# Side-chain swaps in an antibody Fv modelled against a *Zhouia amylolytica* dehydratase

The binder covers an N-terminal helix, the loop that follows it and neighbouring strands of the putative pterin-4-alpha-carbinolamine dehydratase from *Zhouia amylolytica*. This surface mixes charged side chains with aliphatic and aromatic ones. All structures and binding effects here are model predictions, untested by any assay.

Target: MSILSEDLIKIKLQELEYWDYIDGALHTSLDFKSFRDAFAMMTRIAFEAEAQNHHPDWSNVYNNLSIKLFTHDAGGVTEKDIKMATSIENIIKGE

Starting Fv: VH: DVQLQESGPSLVKPSQTLSLTCSVTGDSKFPASRSWIRKFPGNRLEYMGYVSNSGETYYNPSLKSRISITRDTSKNQYYLDLNSVTTEDTATYYCANLRLNYWGQGTLVTVSA VL: DIVLTQSPATLSVTPGNSVSLSCRASQSVSILLHWYQQKSHESPRLLIKYAETRESGIPSRFRGRGRGTRFRLSINSVETEDFGMYFCQQDKTNPYTFGGGTKLEIK

Predicted structure:
């Protein structure tokens, strides 16, 4: 219902340095100096995800955090995904 | 701010591999998507390809299997290899971010016997 | 590939006058069309992104417009620092492509 076109997604991502649109979803891969730093960042992102009631599909292996954003109910990328990606971008840049 | 700088040989012989490095300095905390572009004599620009934030690559079909873009995230360096060069590969080579709003200085590579 | 055709190839202008540069795409690129300036011995500099949005730090005399297949870059009251090459570029479809350029020269 609110699925963004690929063109609009590209426009929305212009200010997001670390996010790409791949296979119908927003993706980022973040390499931290340590597992401790990766987990601390996951915790900060988790609080934001709960506040927005929009949760990432993500994985962590040691110092890497991979995040995928997609709106399952809509079957595509929506404004909710862009909002979450923007929030995450602001969090990681503020470190 | 982020700064990009290309380095590598300025002269390459035909049939050899052209190898360039893009070194990234400044406020780049995490791997980012980076592009390679070249400008031929006569002011024609060609987008060569990119490596994404996650390490996925895209290559311009015009370069087919001759091109490889790789990176070393621990050094914040991005690499271009172009195999089997000819004099038609003489160009100024640039690295840039994916959106092409930050470009390096460029490095002229001449392919000559 | 999407072909971008720029016209004219060369545009001669007296400083203080205004000019308009054209870029035509072989198929629709929506608003995913960008304008760059390149002076001699310099890297390309992004001027206008997404057809009409000026990049930060770009003087207001530069204005873009267009959608689909027809785009223009206007420069009001050309200054001596504006002479050089201008390129349009699309990122709607891979591979990204550039126009052949317009040379803006004095007189």
């Amino acid at each position: 219902m609110s699925i963004l076109s690929e063109d609009l997604i590209k426009i929305k991502l212009q200010e997001l340095e670390y996010w790409d649109y791949i296979d119908g979803a927003l993706h980022t891969s973040l390499d931290f100096k340590s597992f401790r730093d990766a987990f601390a960042m996951m915790t900060r992102i988790a609080f934001e995800a709960e506040a927005q009631n929009h949760h990432p599909d993500w994985s962590n292996v040691y110092n890497n955090l991979s995040i995928k954003l997609f709106t399952h109910d809509a079957g595509g990328v929506t404004e909710k995904d862009i909002k979450m990606a923007t929030s995450i971008e602001n969090i990681i840049k503020g470190e | 701010d982020v700064q990009l700088q290309e380095s590598g040989p300025s002269l390459v012989k035909p049939s050899q591999t052209l190898s360039l490095t893009c070194s990234v300095t400044g406020d780049s905390k995490f791997p980012a998507s980076r592009s390679w572009i070249r400008k031929f004599p006569g002011n024609r620009l060609e987008y060569m390809g990119y490596v994404s934030n996650s390490g996925e690559t895209y290559y311009n079909p015009s370069l087919k299997s001759r091109i490889s873009i790789t990176r070393d995230t621990s050094k914040n360096q991005y690499y271009l290899d172009l195999n089997s060069v000819t004099t038609e590969d003489t160009a100024t080579y640039y690295c840039a971010n994916l959106r092409l709003n930050y470009w390096g200085q460029g490095t002229l590579v001449t392919v000559s016997a | 590939d999407i072909v971008l055709t720029q016209s004219p190839a060369t545009l001669s202008v007296t400083p203080g006058n205004s000019v308009s540069l054209s870029c035509r795409a072989s198929q629709s690129v929506s608003i995913l069309l960008h304008w760059y300036q390149q002076k001699s011995h310099e890297s390309p500099r992004l001027l206008i992104k997404y057809a009409e949005t000026r990049e930060s730090g770009i003087p207001s005399r530069f204005r873009g417009r267009g959608r689909g297949t027809r785009f223009r870059l206007s420069i009001n009251s050309v200054e001596t620092e504006d002479f050089g090459m201008y390129f349009c570029q699309q990122d709607k479809t891979n591979p990204y492509t550039f126009g052949g350029g317009t040379k803006l020269e004095i007189k």

Numbering is sequential along each chain. Binder residues carry VH or VL, and unprefixed residues belong to the target. Each variant is compared with the working design, the best so far, and its swaps carry forward only where stated.

## VL L32E

Predicted affinity is much lower with VL L32E. The CDR-L1 leucine rests against D7 on the helix. Glutamate forms a salt bridge with K10 but brings negative charge close to D7, a repulsion that may outweigh the new pairing.

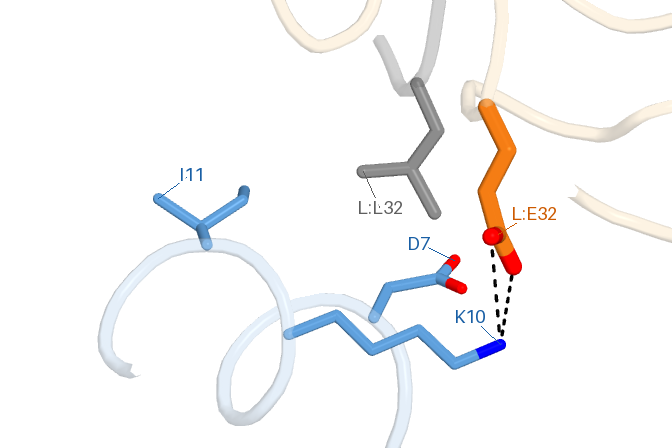
VL L32E near D7, K10 and I11, with the old side chain gray, the new one orange and target residues blue. These views use one predicted model apiece and draw its polar contacts as dashes; the text follows the consensus of the predictions, so the two can differ.

## VL L32R

VL L32R is disfavored by the calculation. Arginine pairs with E6 and D7 but approaches the positive K10. Either charge thus meets a like charge, suggesting that neutral leucine better suits this mixed patch.

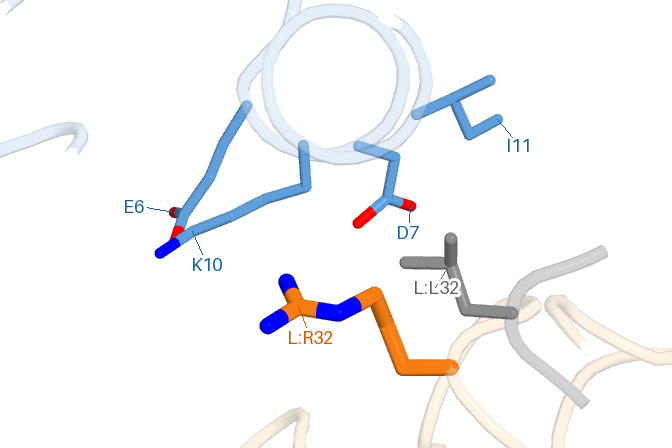
VL L32R with E6, D7, K10 and I11.

## VH F30L and VL K92Y

VH F30L with VL K92Y is expected to give a weaker binder. In CDR-H1, phenylalanine lies against Y18, L30, D31, F32 and I92, a largely hydrophobic patch; leucine keeps all but D31. In CDR-L3, tyrosine gives up the lysine's packing and salt bridge with D7. Either loss could contribute.

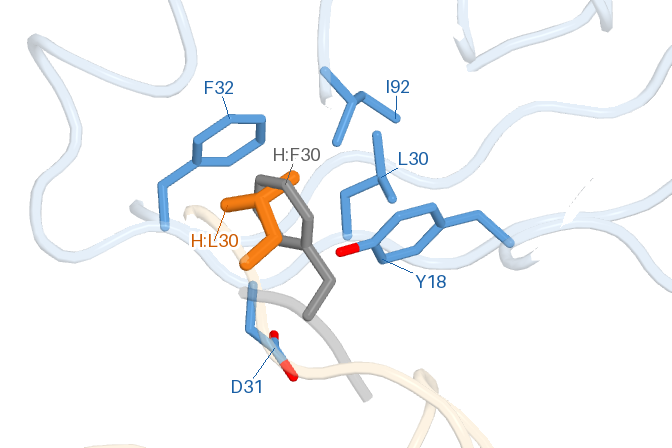
VH F30L with Y18, L30, D31, F32 and I92.

## VH F30Y

VH F30Y alone brings a predicted loss. The ring keeps its hydrophobic partners but leaves D31, and VH N53 loses hold of S29. The added hydroxyl finds no hydrogen bond on the target and may fit the patch poorly.

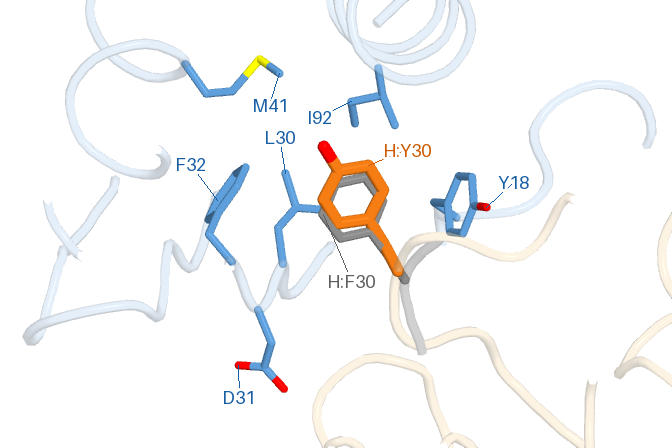
VH F30Y with Y18, L30, D31, F32, M41 and I92.

## VH S33G/S52D/S54G

The VH S33G/S52D/S54G variant is inferior by the score. Glycine at VH 33 removes a CDR-H1 hydrogen bond to D20, while aspartate at VH 52, in CDR-H2, sets a like charge beside that same carboxylate. Both plausibly hurt. VH 54 is marginal to the interface before and after.

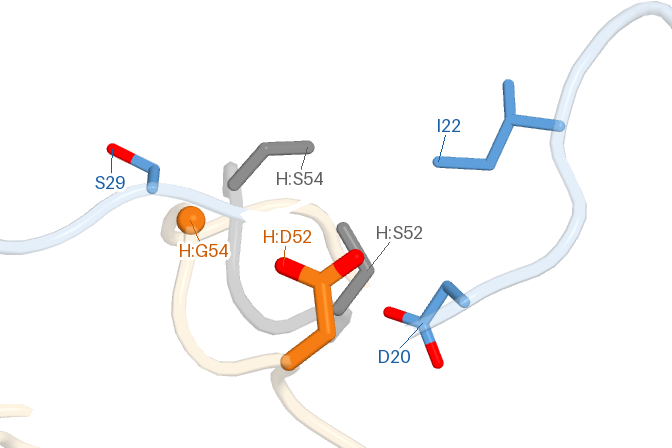
VH S54G and S52D with D20, I22 and S29.

## VH P31G

VH P31G leaves predicted affinity about level. This CDR-H1 proline only grazes Y18, S29 and D31, and glycine just brushes Y18, so there seems little to lose.

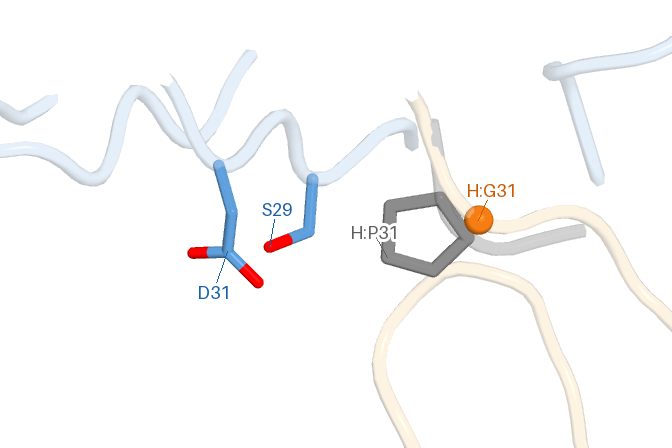
VH P31G with S29 and D31.

## VH E56R/L98H and VL I31L

Together, VH E56R/L98H and VL I31L yield a predicted gain. The CDR-H2 glutamate has no steady contact, whereas arginine lies along I22 and forms a salt bridge with D23. Histidine in CDR-H3 drops a faint contact with D20, and the CDR-L1 leucine retains contact with I11. The new charge pair is the likeliest cause, though it is not tested alone. All three swaps enter the working design.

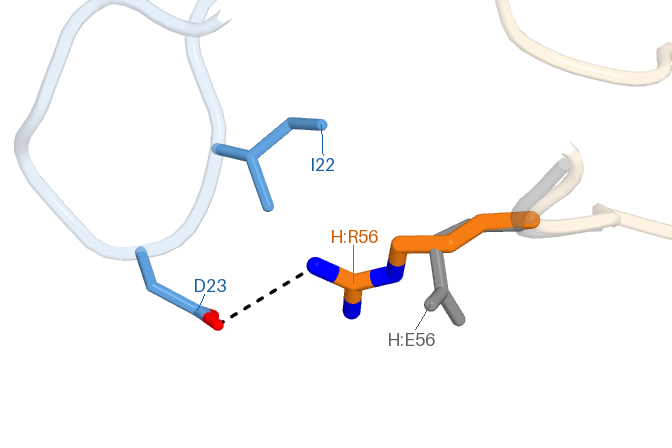
VH E56R with I22 and D23.

## VH D27E/R56L and VL S30P

The calculation disfavors VH D27E/R56L with VL S30P. Leucine at VH 56 forfeits the D23 salt bridge and scarcely reaches I22. Proline in CDR-L1 lacks the serine's hydrogen bond to D7, while VH 27, in CDR-H1, stays peripheral to Y18. The lost polar contacts probably account for the decline.

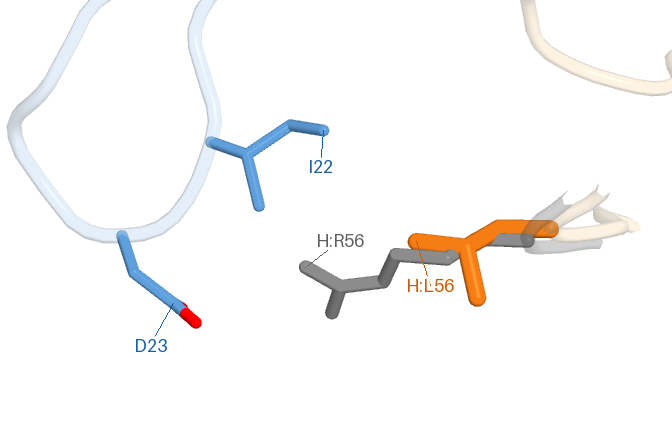
VH R56L with I22 and D23.

## VH Y102W and VL Y50V

VH Y102W with VL Y50V makes no clear difference to predicted affinity. Neither aromatic at VH 102, in CDR-H3, engages the target. In CDR-L2, valine loses the tyrosine's hydrogen bond to the K10 backbone but still covers I11 and Q14, which may be what matters there.

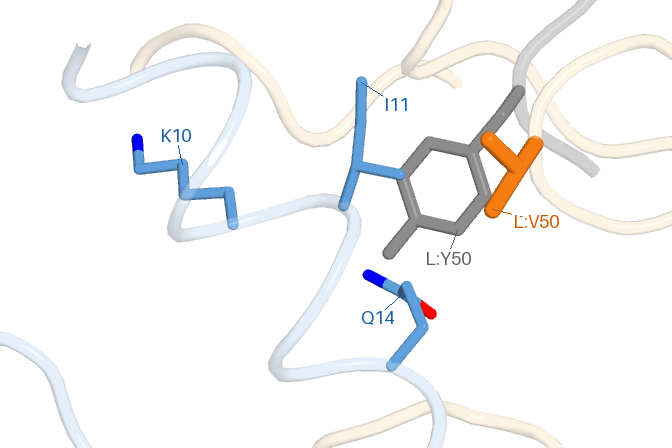
VL Y50V with K10, I11 and Q14.

## VH N53L/H98K and VL D91Q

With VH N53L/H98K and VL D91Q, a far weaker binder is expected. In CDR-H2, leucine spreads across Y18, W19, D20, T28 and S29, but the asparagine's hydrogen bonds to D20 and the S29 backbone vanish. VL 91, in CDR-L3, loses its backbone bond to K10. Lysine at VH 98 gains a D20 salt bridge and a bond to the W19 backbone. These additions apparently fail to compensate, though no single swap can be blamed.

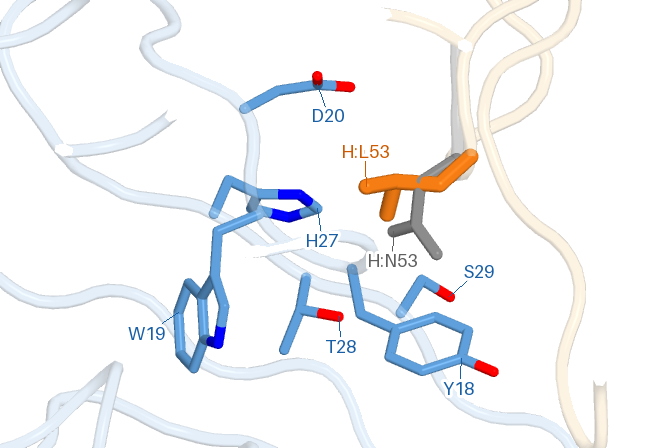
VH N53L with Y18, W19, D20, H27, T28 and S29.

## VH P31V

VH P31V is neutral in the calculation. Valine merely skims Y18 and S29, which, like the glycine result, points to a tolerant position.

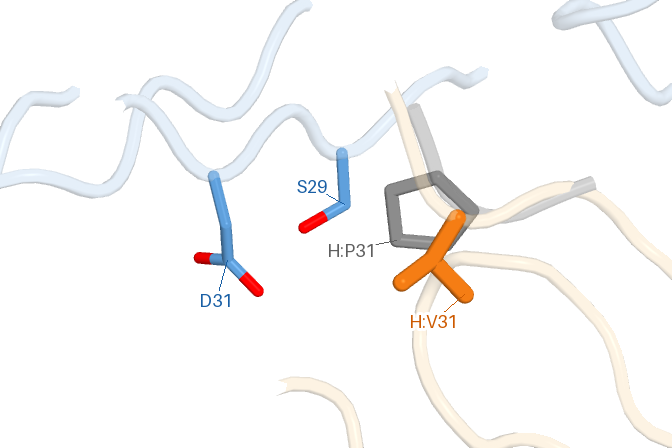
VH P31V with S29 and D31.

## VH S54N and VL T93K

Predicted affinity holds roughly steady with VH S54N and VL T93K. Asparagine, like serine, sits at the fringe of I22 and S29, and VL 93 in CDR-L3 has no lasting target contact in either form.

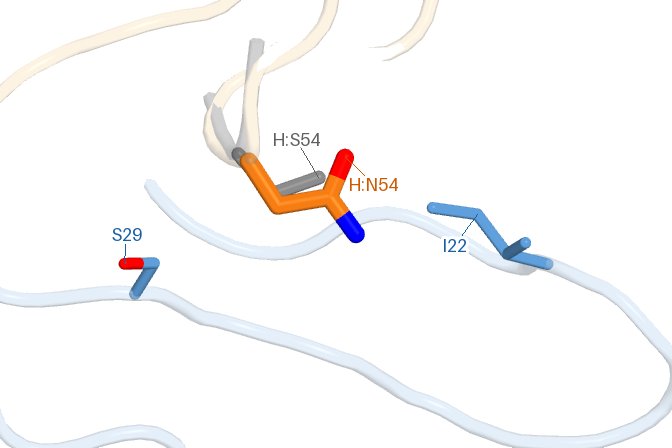
VH S54N with I22 and S29.

## VH F30W/R34H

VH F30W/R34H produces a large predicted loss. Tryptophan keeps every partner of the phenylalanine and adds a hydrogen bond to the D31 backbone. Histidine, also in CDR-H1, loses only a slight contact with E17. The contacts do not explain so large a drop.

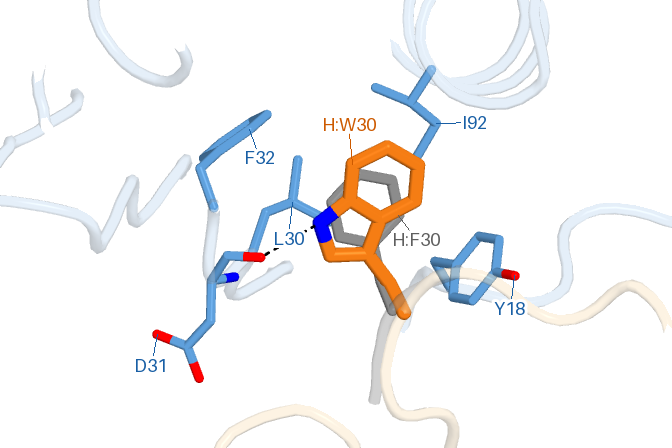
VH F30W with Y18, L30, D31, F32 and I92.

## VH P31S and VL D91F

The variant combining VH P31S and VL D91F is superior by the score. Serine stays at the edge of Y18. Phenylalanine trades a backbone hydrogen bond to K10 for packing against it, plausibly because a ring suits the lysine's long aliphatic stem. Earlier neutral results at VH 31 hint that VL F91 is responsible, without proving it. Both swaps are kept.

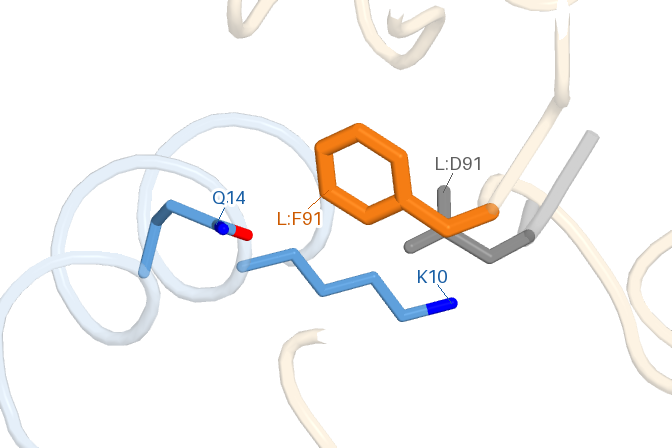
VL D91F with K10 and Q14.

## VH F30M and VL H34Y/F91D

Predicted affinity is lower for VH F30M with VL H34Y/F91D. Methionine no longer reaches I92, and tyrosine in CDR-L1 touches Q14 without the histidine's hydrogen bond. Aspartate at VL 91 exchanges packing on K10 for the earlier backbone bond. Any of these could be costly.

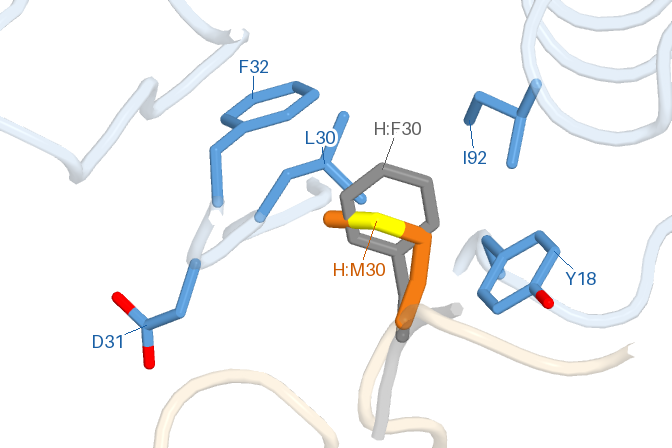
VH F30M with Y18, L30, D31, F32 and I92.

## VH S52L

VH S52L is favored by the calculation. Serine hardly meets D20, whereas leucine nestles against both D20 and I22. VH R99 also gains a salt bridge to D20, and VH N53 regains its bond to the S29 backbone. Leucine probably fills spare room without the repulsion an aspartate brings. The swap joins the working design.

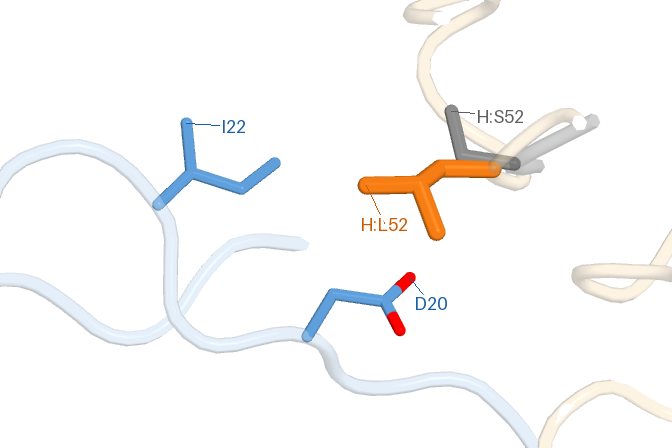
VH S52L with D20 and I22.

## Final design and what the target favors

The best design carries VH P31S/S52L/E56R/L98H and VL I31L/D91F. Its predicted affinity is much higher than at the start, and its interface is modelled with confidence.

Final Fv: VH: DVQLQESGPSLVKPSQTLSLTCSVTGDSKFSASRSWIRKFPGNRLEYMGYVLNSGRTYYNPSLKSRISITRDTSKNQYYLDLNSVTTEDTATYYCANHRLNYWGQGTLVTVSA VL: DIVLTQSPATLSVTPGNSVSLSCRASQSVSLLLHWYQQKSHESPRLLIKYAETRESGIPSRFRGRGRGTRFRLSINSVETEDFGMYFCQQFKTNPYTFGGGTKLEIK

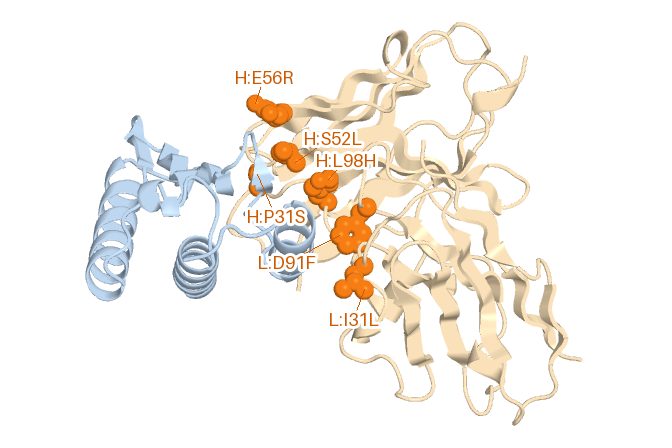
The final complex, with the target pale blue, the binder pale orange and side chains that differ from the start as orange spheres.

On the strands and adjoining loops, the predictions favor phenylalanine at VH 30 against Y18, L30, F32 and I92, and leucine at VH 52 against D20 and I22. They also favor polar partners: VH S33 and VH R99 for D20, VH N53 for S29, and VH R56 for D23. VH R99 is never varied, so its role rests on contacts alone.

Along the helix, the predictions favor nonpolar side chains at VL 31, VL 32 and VL 91 over K10 and I11, with VL H34 bonding to Q14 and VL K92 pairing with D7. VH 31 tolerates small residues, and VH 54, VH 102, VL 50 and VL 93 accept the swaps tried.

The calculations argue against either charge at VL 32, an acid at VH 52, and replacing VH F30, although only the VL 32 swaps and VH F30Y are tested singly. Here a new salt bridge is no assurance of a predicted gain, especially when it comes with a like-charged neighbour or lost hydrogen bonds.